A nanobody against a MazG domain from Leptospira weilii

The target is a MazG nucleotide pyrophosphohydrolase domain protein from Leptospira weilii. Its site is a helical stretch near the N-terminus, where aliphatic side chains lie among charged ones, together with the adjoining loop.

Target sequence: MIPNEVFEKIILERIRQESLREEGKFKYTAATPCLREELKLSILVEEVGEVAKCLNESQHGTHALEKELIQIMAVCLAWLESDSFR

Starting nanobody: QVQLVESGGGSVQAGGSLRLSCAASGVISSIKAMGWFRQAPGKQREFVAAILIPSGYPYYADSVKGRFTITRDNAKNTMYLQMDSLKPEDTAVYYCNALSEDDDDDTPFYWGQGTQVTVSS

Backbone model:
């Protein structure tokens, strides 16, 4: 059963990632028009790597692990919103 | 910290219009985005709209696209949600939120107290 707060966090993280792109901290998101699918995969794999780092540092069920999982979900949401899926 | 105060809620007939306001105070320079969520009785809170700062680029939930318009007045640090062609399904408590990236914040999103919108048939 998924808590309501998790869905809100994913949407808010999705918006946060776009604000970082606008600031120039990211060149693109997975929602960026005309972005190659391989680059979208690279964005996602980078976030998966952050989860692995948290687990290697024994941060299971912590705030840090939750934040990384939410970031992964936000990348997936951006990809599903993109021109790949019109 | 950031404080958000919503206003402009009320009751209207279906097909009517309302404009919600959200005034931001506190560490305003750290605000990177603002938005609206809503919660109807017995339902989960859902996304309505958001606006990026400083670009003003808007995002909308599919259910409100074409009917709602989000804007921001940077001089007043106030965000607005113009709600047109209101339907009974839009009845909810509307919550303002803001993304604030300050240096000590584990949860960079702030919420207002909510304002009631009621749309009668």
């Amino acid at each position: 059963m998924i808590p309501n707060e998790v869905f809100e966090k994913i949407i808010l993280e999705r918006i946060r990632q776009e604000s970082l792109r606008e600031e120039g901290k990211f060149k693109y998101t997975a929602a960026t028009p005309c972005l190659r699918e391989e680059l979208k995969l690279s964005i996602l794999v980078e976030e998966v790597g952050e989860v692995a780092k948290c687990l290697n540092e024994s941060q299971h069920g912590t705030h840090a692990l939750e934040k990384e999982l939410i970031q992964i979900m936000a990348v997936c949401l951006a990809w599903l919103e993109s021109d790949s899926f019109r | 910290q950031v404080q958000l105060v919503e206003s402009g809620g009320g009751s209207v007939q279906a097909g009517g219009s309302l404009r919600l306001s959200c005034a931001a105070s506190g560490v305003i320079s750290s605000i990177k985005a603002m938005g609206w969520f809503r919660q109807a009785p017995g339902k989960q809170r859902e996304f309505v709209a958001a606006i990026l700062i400083p670009s003003g680029y808007p995002y909308y939930a599919d259910s409100v696209k074409g009917r709602f318009t989000i804007t921001r007045d940077n001089a007043k640090n106030t965000m607005y949600l113009q709600m047109d062609s209101l339907k009974p399904e839009d009845t909810a408590v509307y919550y303002c939120n803001a993304l604030s990236e300050d240096d000590d914040d584990d949860t960079p999103f702030y919420w207002g107290q909510g304002t009631q919108v009621t749309v009668s048939s």

All structures and outcomes here are computed, from predicted models judged at the interface, and none is measured. Numbering runs sequentially along each chain, without an antibody scheme. Each step makes substitutions in the incumbent, the best binder so far.

1. K32R+D106I alters the binder's K32, in CDR1, which lies against target E23 in a salt bridge, and D106, in CDR3, which has a backbone hydrogen bond with target H63. Relative to the incumbent, the pair makes a poorer predicted binder. R32 keeps the bridge but loses the close fit, and I106 trades the hydrogen bond for simple contact. Either loss could matter.

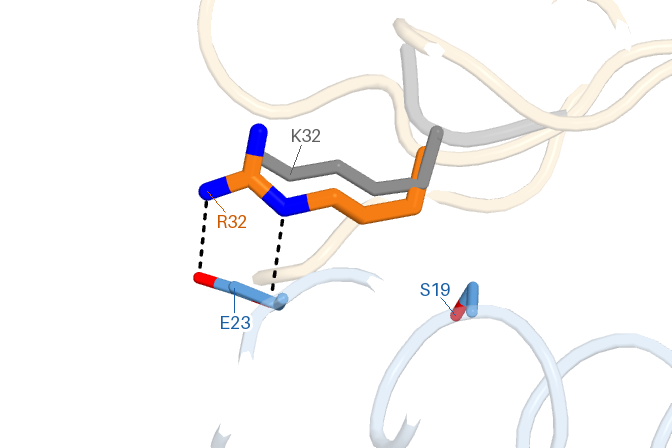
K32R near target S19 and E23, with the old side chain gray, the new one orange and target residues blue. Dashes in these pictures mark polar contacts in a single prediction; the discussion ignores those that don't recur across predictions.

2. A33N+L99S changes A33 of CDR1, which grazes target I15, and L99 of CDR3, which rests on target R16. Once these are introduced, predicted binding is neither tighter nor weaker, and the incumbent stays. N33 meets I15 and hydrogen-bonds to target S19, as does the binder's K32 through a backbone bond, while S99 hardly reaches R16. Gains and losses may cancel.

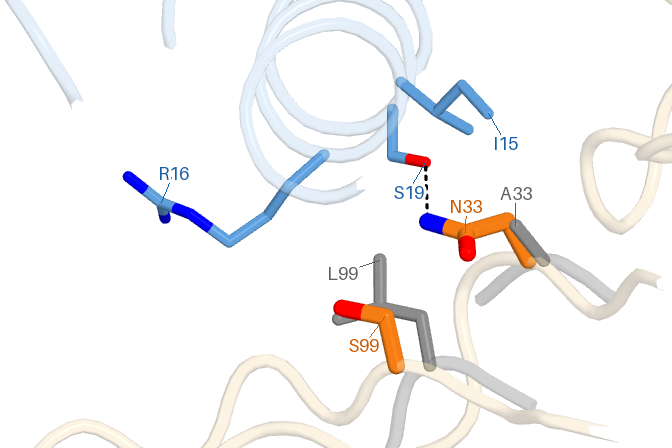
A33N+L99S with target I15, R16 and S19.

3. S55Y+Y59W enlarges two CDR2 residues: S55, hydrogen-bonded to target E22, and Y59, resting on target E18. The variant is a far weaker predicted hit. No reliable binding arrangement emerges, so contacts offer no explanation, though a tyrosine could hardly place its hydroxyl where serine does.

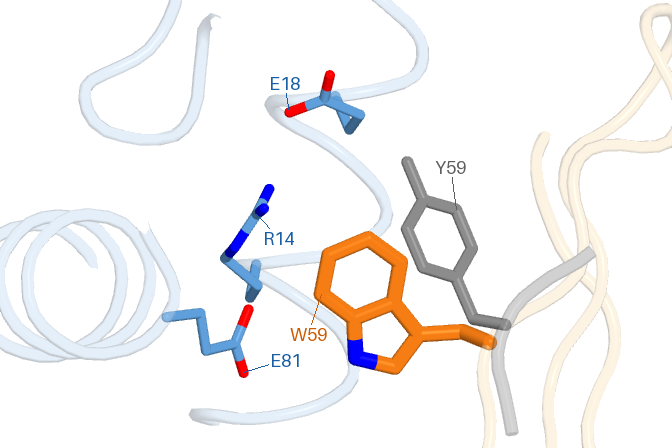
Y59W with target R14, E18 and E81.

4. L52N+F109Q replaces L52 of CDR2, which spans target E18, S19 and E22, and F109 of CDR3, which covers target L12. The pair makes a much poorer predicted binder, and the models cannot place it with confidence. Polar amides plausibly fail to replace the lost hydrophobic surface.

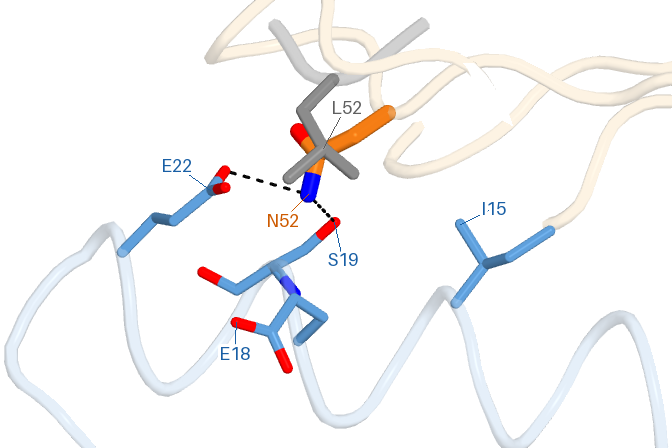
L52N with target I15, E18, S19 and E22.

5. L52H+L99T removes the leucines lying over target E18, S19 and E22 and over target R16. The nanobody becomes a much weaker binder in prediction, with an uncertain orientation. Since serine at 99 is tolerated alongside N33 in step 2, suspicion falls more on H52.

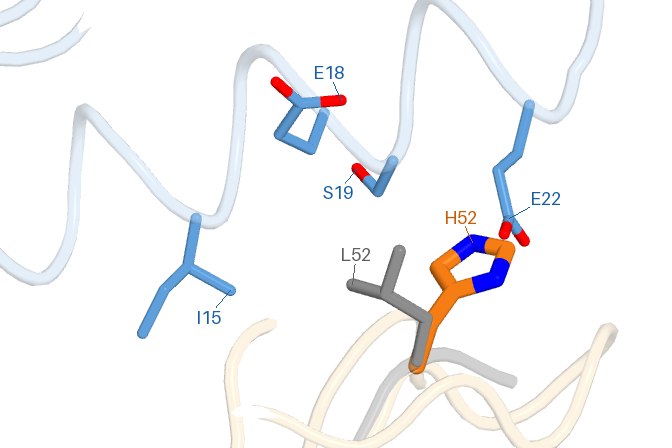
L52H, laid onto the earlier design's pose, with target I15, E18, S19 and E22.

6. S55K+N97L+L99A changes the serine bonded to target E22 and two CDR3 residues, N97, which brushes target L12, and L99, against target R16. The result is a far weaker computed hit, without a dependable docking. Lysine's charge complements E22 on paper, but this combination cannot reveal its separate effect.

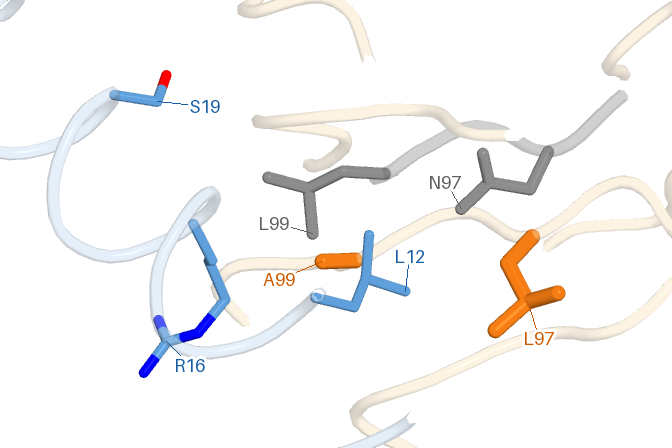
N97L and L99A with target L12, R16 and S19.

7. K32Q+P54E alters the lysine paired with target E23, and P54 of CDR2, which has no lasting contact. Predicted binding is far poorer than the incumbent's, and no trustworthy complex results. Removing a positive charge and adding a negative one probably suits the acidic E22 and E23 badly.

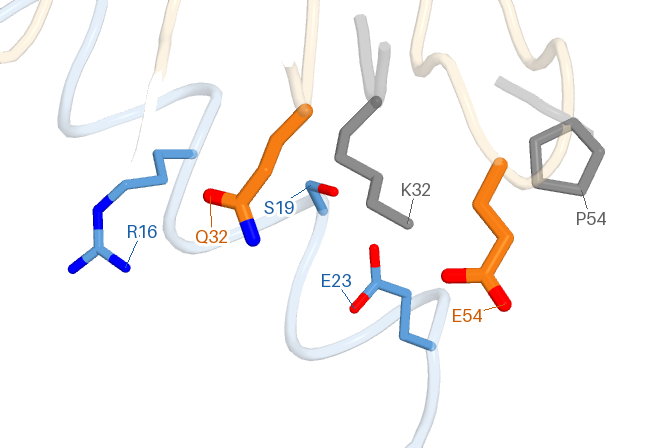
K32Q+P54E with target R16, S19 and E23.

8. S55F+D106Q replaces the binder's hydrogen-bonding partners of target E22 and H63. The nanobody becomes a much weaker predicted binder, its placement unresolved. Phenylalanine has no hydroxyl to offer E22, whereas glutamine could in principle retain a backbone bond, so F55 is the likelier cause.

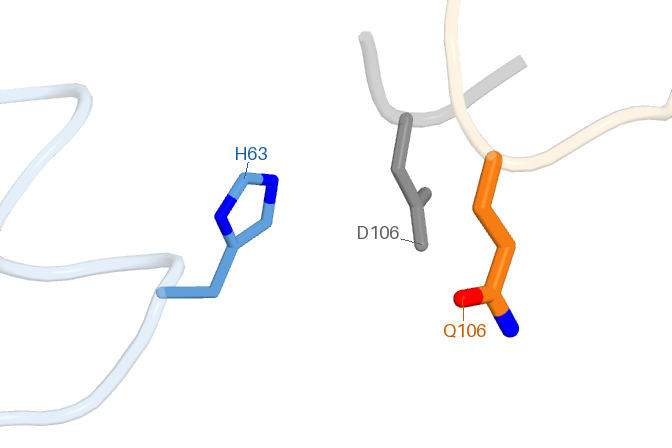
D106Q, laid onto the earlier design's pose, with target H63.

9. L52E+Y59L changes two binder residues that touch target E18, with L52 also reaching S19 and E22. This is a far weaker predicted hit, for which no convincing arrangement is found. A carboxylate between two target glutamates would be expected to repel both.

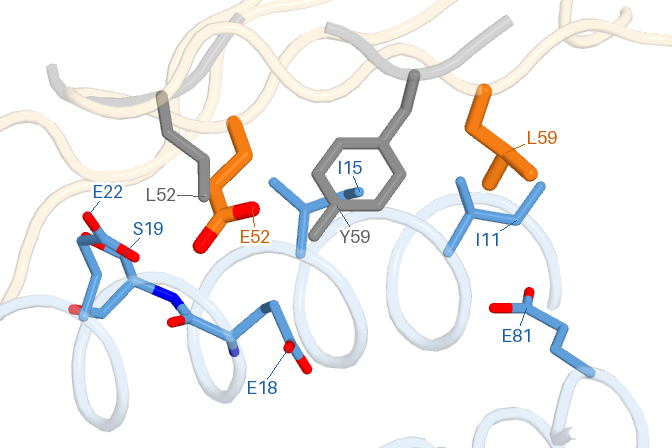
L52E+Y59L with target I11, I15, E18, S19, E22 and E81.

10. L52I+Y57P alters the same leucine and Y57 of CDR2, which only skims target E22. The pair makes a far poorer predicted binder that cannot be reliably positioned. Isoleucine preserves hydrophobicity, so either its different branching matters or proline distorts the loop.

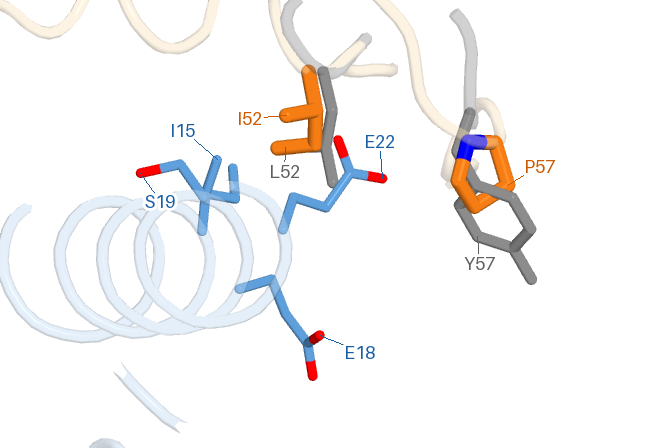
L52I+Y57P, laid onto the earlier design's pose, with target I15, E18, S19 and E22.

11. S55D+Y59G replaces the binder's hydroxyl at target E22 and its ring at target E18. Computed binding becomes much weaker, again without a credible complex. Aspartate would bring like charges together, and glycine leaves no side chain to lean on the helix.

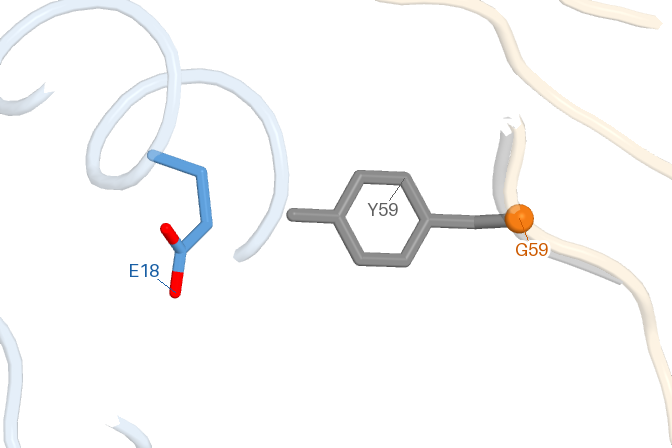
Y59G, laid onto the earlier design's pose, with target E18.

12. P54K+F109Y changes the binder's unengaged proline and its ring over target L12. The variant is a stronger predicted hit and becomes the incumbent. K54 lies along target E22 and hydrogen-bonds with it, backbone atoms included, while Y109 still covers L12. The binder's S55 and Q44 gain backbone-mediated bonds to target E22 and N4 respectively, although its E101 loses a salt bridge to target R16. A firmer hold on E22 is a plausible reason, but neither substitution is tested alone.

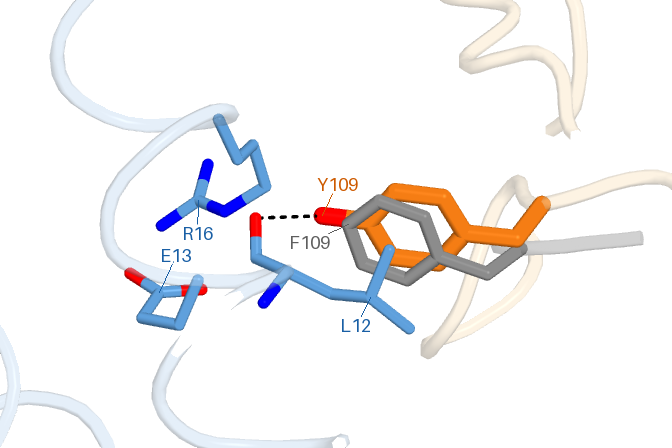
F109Y with target L12, E13 and R16.

13. I53V+G56L alters two CDR2 residues, I53 lightly touching target E22 and G56 free of lasting contact. The pair makes a better predicted binder and is carried forward. Neither new residue adds a contact. In the binder, Y59 now meets target I15, F47 leaves it, and Q44 loses its bond to target N4. These exchanges do not clearly explain the gain; loop shape may contribute.

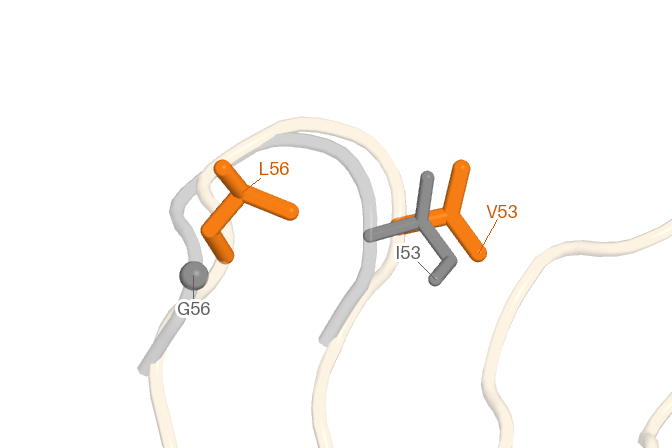
I53V+G56L, with no target residue close enough to be drawn.

14. S30G+K32R changes S30 of CDR1, which stays clear of the target, and the lysine bridging to target E23. The nanobody becomes a weaker predicted binder. G30 remains unengaged, while R32 keeps both fit and bridge but comes close to target K25. Repulsion may contribute here, although none is noted in step 1, so arginine's drawback remains uncertain.

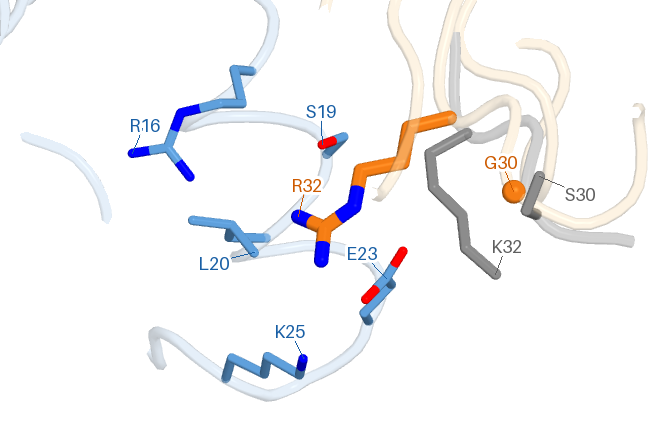
S30G+K32R with target R16, S19, L20, E23 and K25.

15. K54P+Y109F reverses step 12. In the incumbent, K54 lies along target E22 with a backbone bond, and Y109 covers target L12 and now hydrogen-bonds to its backbone. The variant is a weaker predicted hit. P54 only grazes E22, and F109 keeps the hydrophobic contact without the bond. Proline lacks a backbone NH and phenylalanine a hydroxyl, which plausibly explains the joint cost.

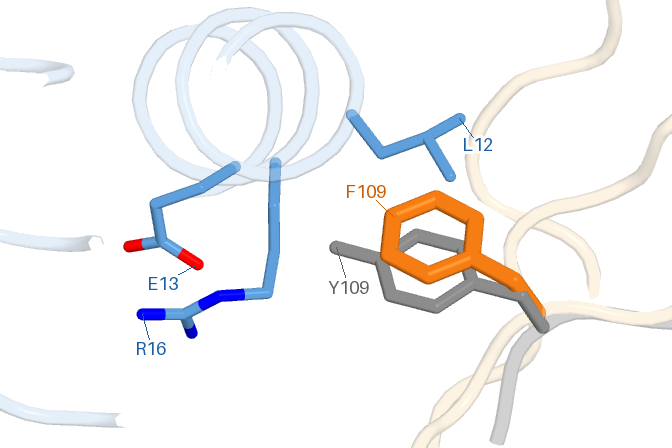
Y109F with target L12, E13 and R16.

16. L52H+Y109M replaces the binder's leucine over target E18, S19 and E22 and its tyrosine at target L12. The pair makes a much poorer predicted binder, which docks differently. H52 touches and hydrogen-bonds to S19, and M109 moves to target E8 and K9. The binder's Y57 finds target E18, and Y59 finds R14 and E81, but K32 leaves target E23 and framework F37 leaves L12. The new contacts apparently cannot replace these anchors.

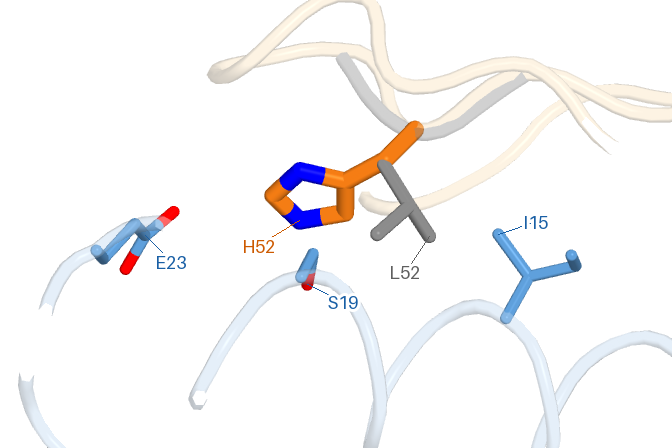
L52H, with the old binder laid onto the new pose, beside target I15, S19 and E23.

17. I28T+S30Y+E101I changes two CDR1 residues without lasting contacts, and E101 of CDR3, which lies against target R16 and here shows its salt bridge again. The nanobody becomes a tighter predicted binder and the new incumbent. T28 and Y30 stay unengaged, while I101 settles on target S19 and L20, and the binder's L52 leaves S19. Covering L20 may be worth more than an exposed ion pair, though I101 is not tested alone.

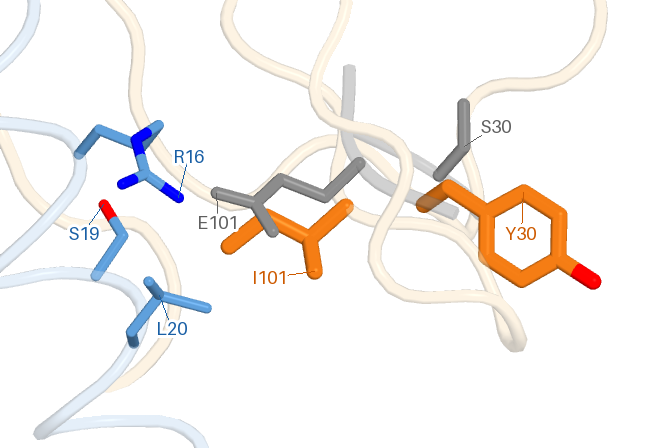
E101I and S30Y with target R16, S19 and L20.

18. Y59P+L99M alters the binder's Y59, now on target I15, and L99, on target R16. The variant is a far weaker predicted hit, so the incumbent stays. M99 reaches both I15 and R16, and L52 regains target S19, but P59 loses contact. The binder also loses the S55 hydrogen bond to E22, the I101 contact with S19 and the Y109 bond to L12. Such scattered losses suggest a disturbed fit, perhaps from proline altering the backbone.

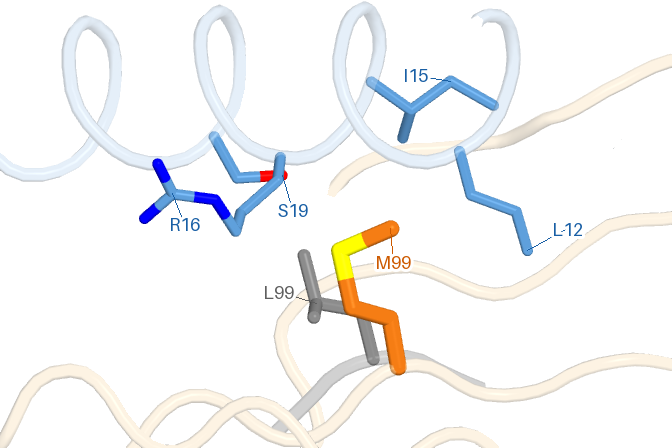
L99M with target L12, I15, R16 and S19.

The best design is that of step 17, carrying I28T+S30Y+I53V+P54K+G56L+E101I+F109Y. Its interface is modelled with confidence, and it is predicted to bind far better than the starting nanobody.

Final nanobody: QVQLVESGGGSVQAGGSLRLSCAASGVTSYIKAMGWFRQAPGKQREFVAAILVKSLYPYYADSVKGRFTITRDNAKNTMYLQMDSLKPEDTAVYYCNALSIDDDDDTPYYWGQGTQVTVSS

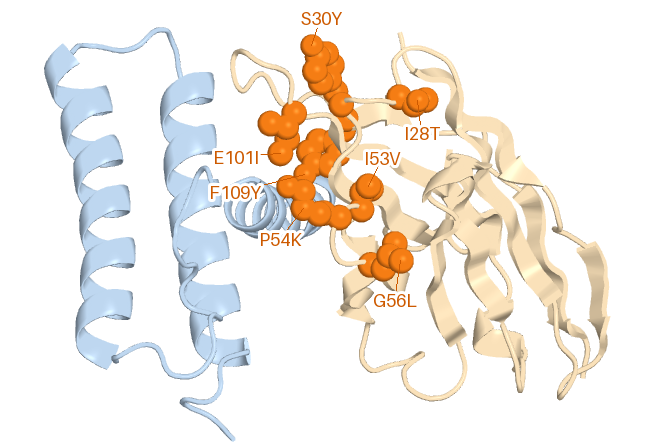
The final complex, with the target pale blue, the binder pale orange and side chains that differ from the start as orange spheres.

The predictions favor hydrophobic cover along the target helix. The binder's F37 and F47 meet target I11, F37 and Y109 meet L12, A50 and Y59 meet I15, L99 rests on R16, and I101 covers S19 and L20. Tyrosine at 109 adds a bond to the L12 backbone, and leucine at 52 lies across target E18 and E22.

Around that core, they favor complementary polar groups: lysines at binder positions 32 and 54 for target E23, the small hydroxyl of S55 for E22, R45 for E8, and D105 for K25.

They disfavor acidic residues facing E18, E22 and E23, arginine at 32, proline at 54, 57 or 59, and replacing L52, S55, Y59 or the aromatic ring at 109. Because every step combines substitutions, these are recurring or chemically plausible associations, and no single residue's effect is established.